The target was the ribonuclease P protein component from the Parcubacteria group.

Target sequence: MLPKKNRLTKKNDFDRVFKKGISVFDYILGIKILKNNLPDSRFGIIVSNKISKKANERNKIKRQIRECLKKINPKIILPIDCVIITLAPIKNSKFIEMEKTIKVVFNRLNNKIKIQ

Starting minibinder sequence: SIMEGMREFVLDAERTGNLILIDFAGVLVDLIREIADEEGDEALKERLAIEEAWFLEKAAEIYARERARQ

The predicted pose of the binder on its target:
């Protein structure tokens, strides 16, 4: 689980990311990001009920994504608010596939934000 | 807003032909519905009904256009 300082939870903060944020996409997830004025990056993860009606499966997907974000977060130079949007194929993805996708998406953001 | 984000995904799909953006827009429709239900926000439910109708119509138009190009 991510530390509390790294959690994006408020509707107004999601609204700002969706209104002003920039996007990078892949087949199992996409990311929308916006620079913030805080000491730390914050992450929100959207897993739709249409991906799985079982809460335990949705929570497993969220947990797996959080583990990947723990590895990415220290590499972010300028703090961002980040919303991860998942698509249906993620239900059948192995953890290694999620990890590769998250790395690819954040690498593509390198031209738009500073990541080591 | 989340609603504006949904509309942007649809319009970007229309402009670029990138159909996966319609799937992302659909996820945002579902998220807004979940928020409206959890908060009992009847105004948001009414607004969402209008926006979802627009979303479905635009998605169908975009899919039809892209199929014709293929």
């Amino acid at each position: 689980m991510l530390p509390k300082k790294n959690r994006l939870t408020k509707k107004n903060d999601f609204d700002r990311v969706f209104k002003k944020g920039i996007s990078v996409f892949d087949y199992i997830l996409g990311i929308k990001i916006l620079k913030n004025n805080l000491p730390d990056s914050r992450f929100g993860i959207i897993v739709s009920n249409k991906i799985s009606k079982k809460a335990n499966e949705r929570n497993k997907i969220k947990r797996q994504i959080r583990e990947c974000l723990k590895k990415i977060n220290p590499k972010i130079i300028l703090p961002i608010d980040c919303v991860i949007i998942t698509l249906a194929p993620i239900k059948n993805s192995k953890f290694i596939e999620m990890e590769k996708t998250i790395k690819v998406v954040f690498n593509r953001l390198n031209n738009k934000i500073k990541i080591q | 807003s989340i609603m504006e984000g949904m509309r942007e995904f649809v319009l970007d799909a229309e402009r670029t032909g990138n159909l996966i953006l319609i799937d992302f827009a659909g996820v945002l429709v579902d998220l807004i519905r979940e928020i409206a239900d959890e908060e009992g926000d009847e105004a948001l439910k009414e607004r969402l009904a209008i926006e979802e109708a627009w979303f479905l119509e635009k998605a169908a138009e975009i899919y039809a256009r892209e199929r014709a190009r293929q």

All structures and outcomes here were computed rather than measured, so real binding may differ.

## Candidate 1: I2L/F24Y/D37E/A43S

Against the target, the I2L/F24Y/D37E/A43S form was predicted to perform better than the starting design. In binder helix 2, Tyr24 kept the phenylalanine's packing against target Phe25, Leu29, Gly30, Ile85 and Leu87, and added hydrogen bonds to the backbone of target Asp26, Leu29 and Gly30. In helix 1, Leu2 retained contact with target Asp15 and Phe18 but lost Phe14, while binder Phe9 left target Ile85. Binder positions 37 and 43 made no lasting contact.

The new hydroxyl was a plausible source of the gain, although it was not tested alone. This candidate became the parent, the design on which further replacements were made.

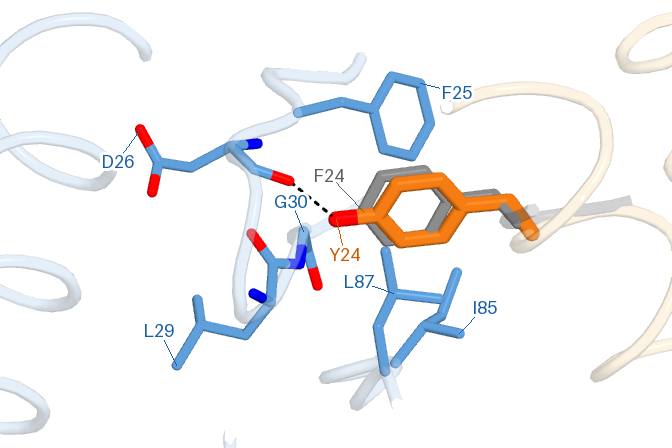
F24Y among target Phe25, Asp26, Leu29, Gly30, Ile85 and Leu87, with the old side chain gray, the new one orange and target residues blue. The close-ups each come from a single predicted structure, whose polar contacts are dashed; the text goes by what most predictions agree on, which may be fewer bonds.

## Candidate 2: Y24R

Y24R seemed to hurt predicted binding badly. Tyrosine had supplied both packing and backbone hydrogen bonds, whereas with arginine the binder could not be placed reliably. A flexible, charged side chain was probably a poor substitute for a ring in this largely nonpolar site. The parent was kept.

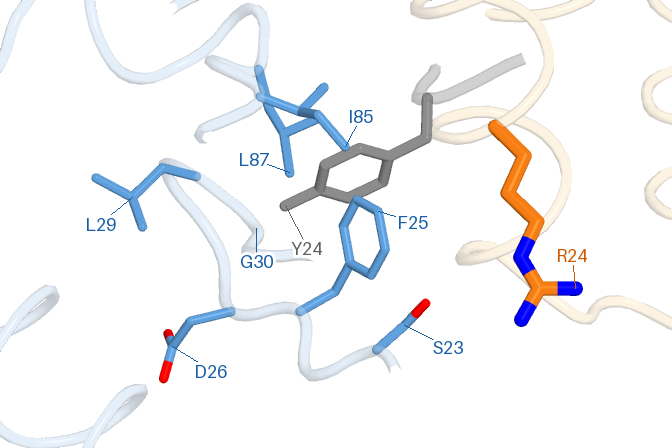
Y24R beside target Ser23, Phe25, Asp26, Leu29, Gly30, Ile85 and Leu87.

## Candidate 3: R15E/Y24F/E34S/E66Q

R15E/Y24F/E34S/E66Q was expected to weaken the complex greatly, and was discarded. Binder Phe24 preserved the ring's packing but could not hydrogen-bond to the backbone of target Asp26, Leu29 and Gly30. The other replaced positions had no stable target contact before or after. This again pointed to the hydroxyl, though changes in charge or helix stability could have contributed.

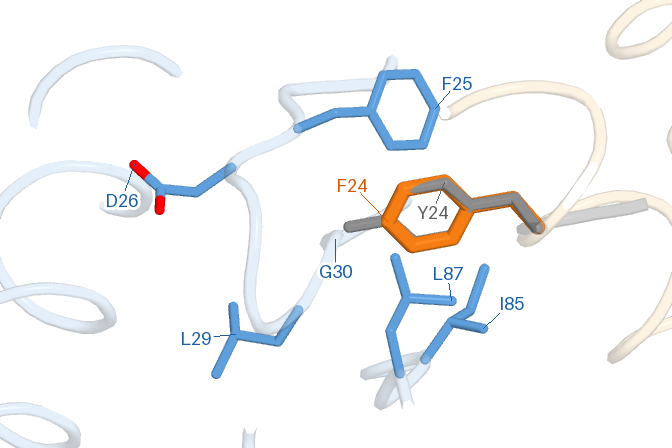
Y24F with target Phe25, Asp26, Leu29, Gly30, Ile85 and Leu87.

## Candidate 4: L31F

The model suggested that L31F left affinity higher than before. In binder helix 2, Leu31 had rested on target Ile46, and Phe31 reached target Phe14 as well. The larger ring apparently covered this hydrophobic patch more fully. Binder Leu2 also regained target Phe14, and binder Phe9 regained target Ile85. This became the parent.

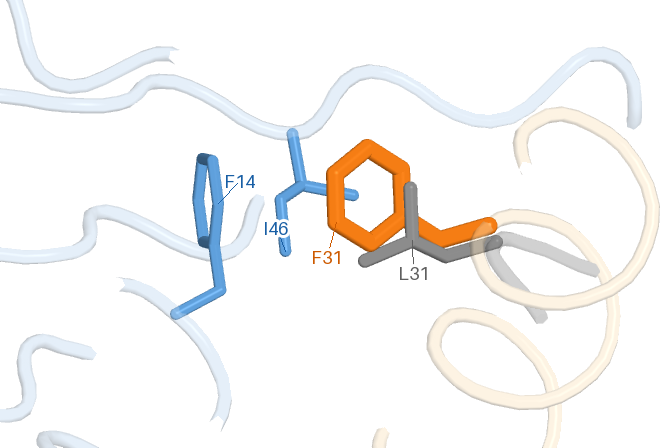
L31F next to target Phe14 and Ile46.

## Candidate 5: S1Q/Y24P/V27S/E39M

With S1Q/Y24P/V27S/E39M engineered in, the binder was predicted to be a far looser partner, and the parent stood. No dependable binding arrangement emerged. Proline removed the binder's Tyr24 ring and may have distorted helix 2, while serine replaced a valine that had packed against target Ser48 and Ile85. Neither effect could be separated from the other replacements.

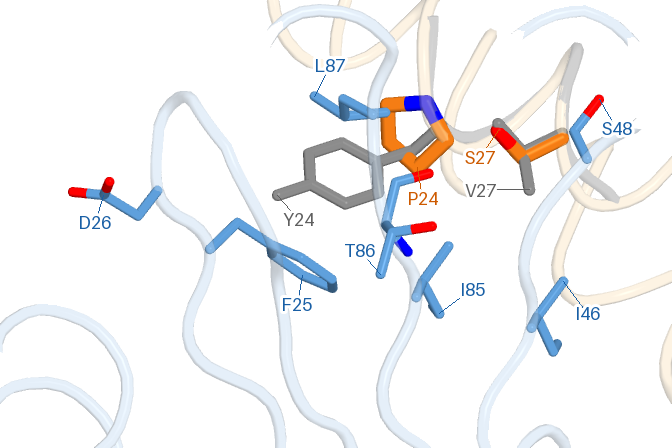
Y24P/V27S overlaid on the parent's pose, near target Phe25, Asp26, Ile46, Ser48, Ile85 and Leu87.

## Candidate 6: D12E

The likely effect of D12E was stronger computed binding. Neither residue at this helix 1 position held a contact with the target, so the contacts did not explain the gain. Glutamate generally suits helices better than aspartate and may have steadied the binder. The replacement was carried forward.

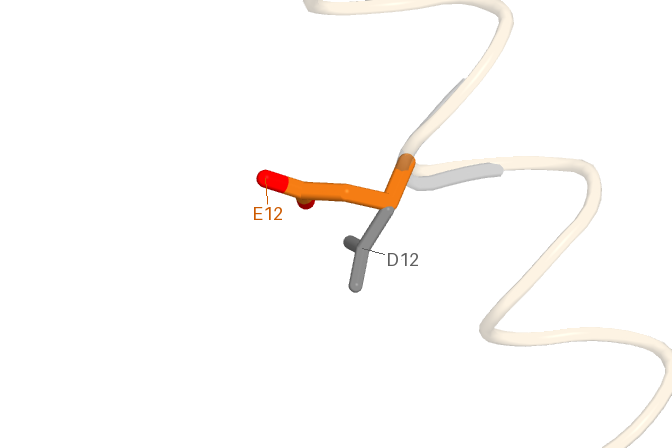
D12E, with no target residue near enough to be drawn.

## Candidate 7: L2H

The L2H form performed far worse than the parent in the prediction, and was dropped. Binder Leu2 had packed against target Phe14 and Phe18. His2 instead lay against target Lys11 and Asp15, hydrogen-bonding to the latter. Binder Ser1 lost target Asp15, and binder Val27 lost target Ser48.

Binder Phe31 gained target Phe18, and binder Glu39 formed a salt bridge with target Lys11, but these apparently could not make up for the leucine's hydrophobic fit.

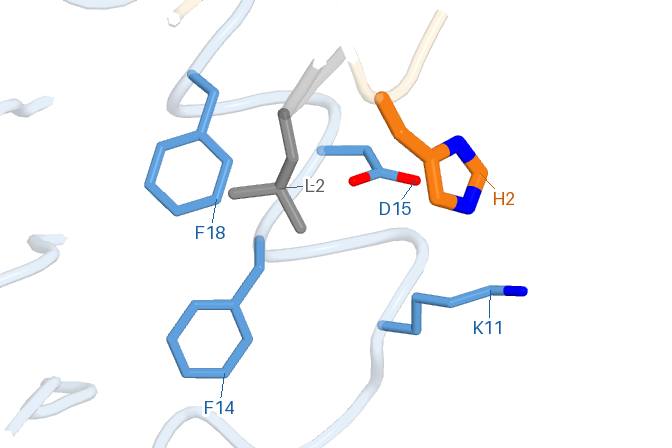
L2H among target Lys11, Phe14, Asp15 and Phe18.

## Candidate 8: S1F/E4D/Y24V/F31L

S1F/E4D/Y24V/F31L appeared to damage modelled binding severely, leaving no trustworthy pose. Binder helix 2 lost the rings at both 24 and 31, and valine could not supply tyrosine's hydrogen bonds. These losses were plausible causes, though the N-terminal replacements might also have mattered. The parent remained.

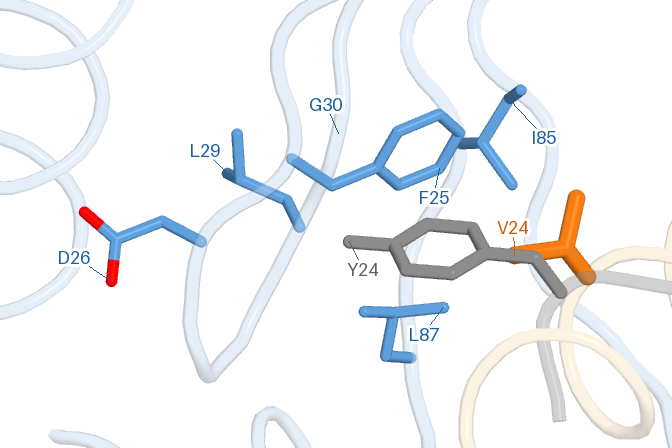
Y24V with target Phe25, Asp26, Leu29, Gly30, Ile85 and Leu87.

## Candidate 9: L2K

L2K was expected to weaken the complex sharply, and was not adopted. This single change in helix 1 made the binder's placement uncertain. A charged lysine was presumably ill suited to the spot where leucine had covered target Phe14 and Phe18, even with the target's acidic Asp15 nearby.

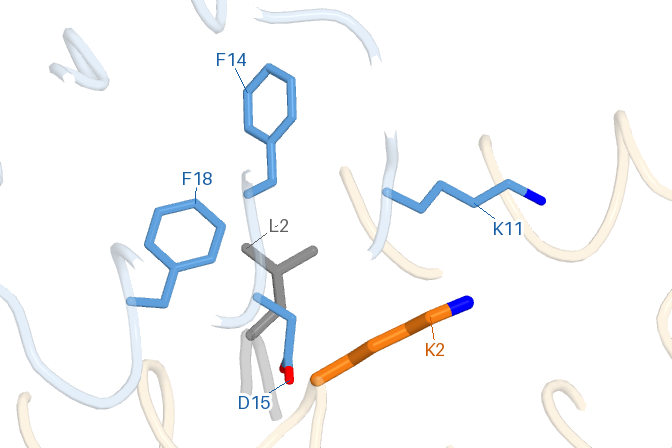
L2K beside target Lys11, Phe14, Asp15 and Phe18.

## Candidate 10: F31L

The model suggested that F31L left affinity much lower than before. Binder Leu31 still touched target Ile46 but no longer Phe14, and binder Ser1 lost its backbone hydrogen bond to target Asp15. Reversing the earlier replacement supported the idea that this position needed to span both hydrophobic residues, and Phe31 stayed.

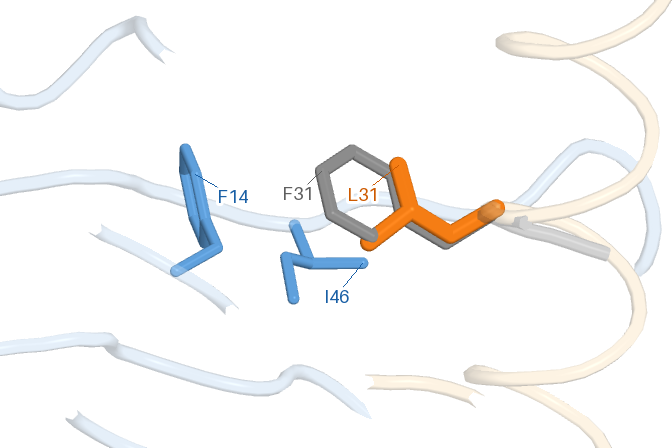
F31L next to target Phe14 and Ile46.

## Candidate 11: L2K/Y24I/G26R/V27Y

Introducing L2K/Y24I/G26R/V27Y gave the target a much looser predicted partner, with no credible pose. L2K had already been harmful alone. In addition, Y24I removed the hydrogen-bonding ring, and V27Y may have crowded the space by target Ser48 and Ile85. Binder Gly26 had made no regular contact. Individual effects could not be resolved, and the parent was retained.

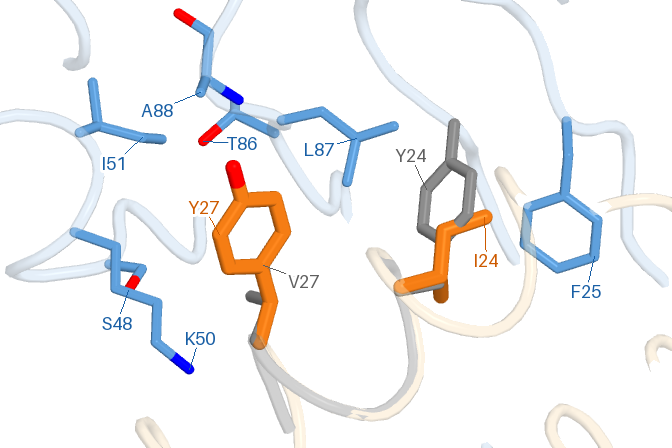
Y24I/V27Y overlaid on the parent's pose, near target Phe25, Ser48, Lys50, Ile51, Thr86, Leu87 and Ala88.

## Candidate 12: E39D

The likely effect of E39D was that predicted binding became neither stronger nor weaker. Glu39, in binder helix 2, had only grazed target Lys11, and the shorter aspartate made no persistent contact. So marginal an interaction probably contributed little. The parent kept Glu39.

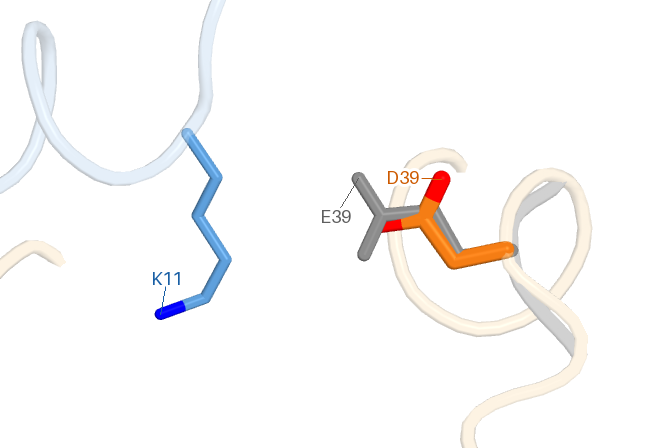
E39D near target Lys11.

## Candidate 13: S1W/E8M/D23M/E34Y

Against the target, the S1W/E8M/D23M/E34Y form was computed to perform far worse than the parent, and was set aside. Binder Ser1 had nestled against target Asp15 with a backbone hydrogen bond, and binder Asp23 had packed against target Leu87. Both glutamates had been peripheral. Tryptophan's bulk or the loss of acidic residues facing a basic target might have been responsible, but without a reliable pose the cause stayed open.

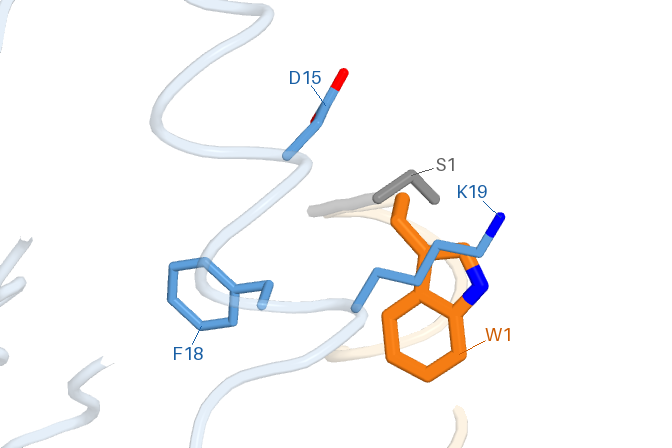
S1W beside target Asp15, Phe18 and Lys19.

## Candidate 14: L2S

L2S seemed to hurt predicted binding, though less than histidine or lysine had. Binder Ser2 kept the backbone hydrogen bond to target Asp15 and added one from its side chain, but gave up target Phe14 and Phe18. Elsewhere, binder Glu4 settled against target Lys19, while binder Leu44 left target Lys11. The polar gain apparently did not repay the lost nonpolar packing, and Leu2 stayed.

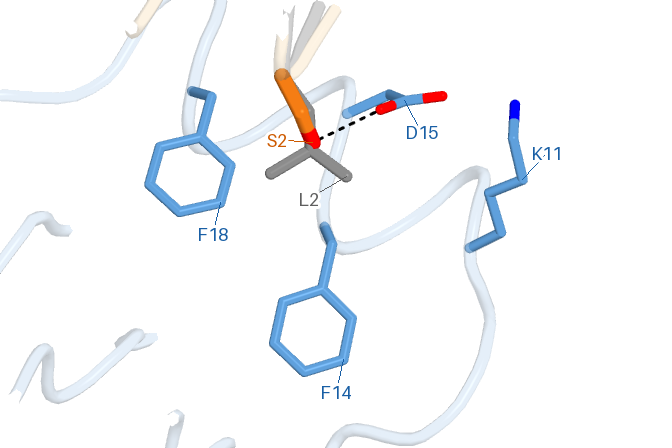
L2S among target Lys11, Phe14, Asp15 and Phe18.

## Candidate 15: L2F/E4D/L28M/E39H

L2F/E4D/L28M/E39H was expected to weaken the complex greatly, and was not kept. Binder Phe2 touched target Lys11, Phe14, Asp15 and Phe18, yet binder Ser1 lost target Asp15 and binder Val27 lost target Ser48, as with L2H. Binder Met28 kept the contact with target Phe18, which binder Phe31 now shared. Positions 4 and 39 had been marginal to begin with.

A ring at position 2 may have nudged the binder out of place, although this candidate did not isolate that effect.

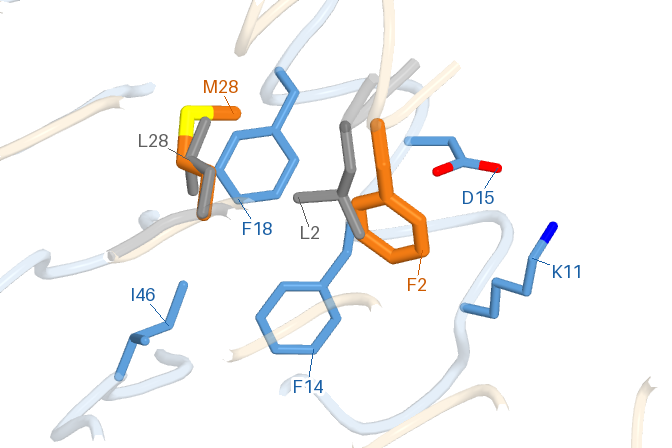
L2F/L28M with target Lys11, Phe14, Asp15, Phe18 and Ile46.

## Candidate 16: E4Q

The model suggested that E4Q left affinity about where it was. Glu4, in binder helix 1, had merely brushed target Lys19, and glutamine held no contact. The charge there seemed dispensable, and the parent was unchanged.

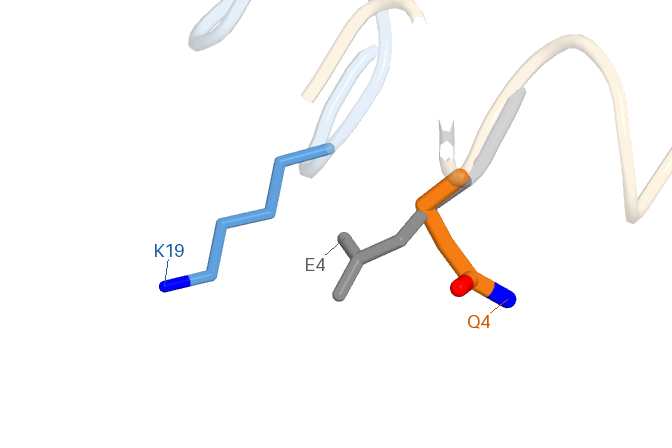
E4Q near target Lys19.

## What the predictions favored

The best design was candidate 6, which carried I2L/D12E/F24Y/L31F/D37E/A43S. It was predicted to bind far better than the starting design, with a confidently modelled interface.

Final sequence: SLMEGMREFVLEAERTGNLILIDYAGVLVDFIREIAEEEGDESLKERLAIEEAWFLEKAAEIYARERARQ

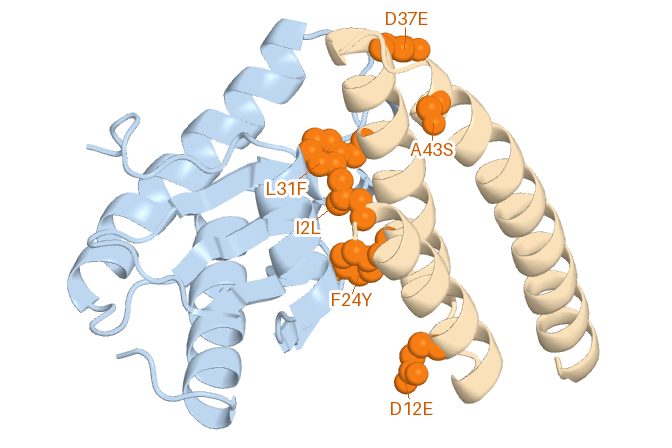
The final complex, with the target pale blue, the binder pale orange and side chains that differ from the start as orange spheres.

The predictions favored three binder anchors. Position 24 did best as tyrosine, with its ring against target Phe25, Leu29, Gly30, Ile85 and Leu87 and its hydroxyl bonded to the target backbone. Position 31 preferred phenylalanine, which spanned target Phe14 and Ile46. Position 2 suited a medium aliphatic side chain, such as leucine, against target Phe14 and Phe18.

Around these, the favored design retained nonpolar Phe9, Ile20, Val27, Leu28, Ile35 and Leu44. Binder Ser1 bonded to target Asp15, and binder Asp30 to target Ser48 and Lys50. Away from the interface, glutamate was preferred to aspartate at binder position 12, while conservative changes at 4 and 39 mattered little.

The predictions argued against polar or charged residues at binder position 2, arginine at 24 and leucine at 31. Less directly, from combined replacements, they also disfavored phenylalanine at 2, larger residues at 1, and any loss of the ring or hydroxyl at 24.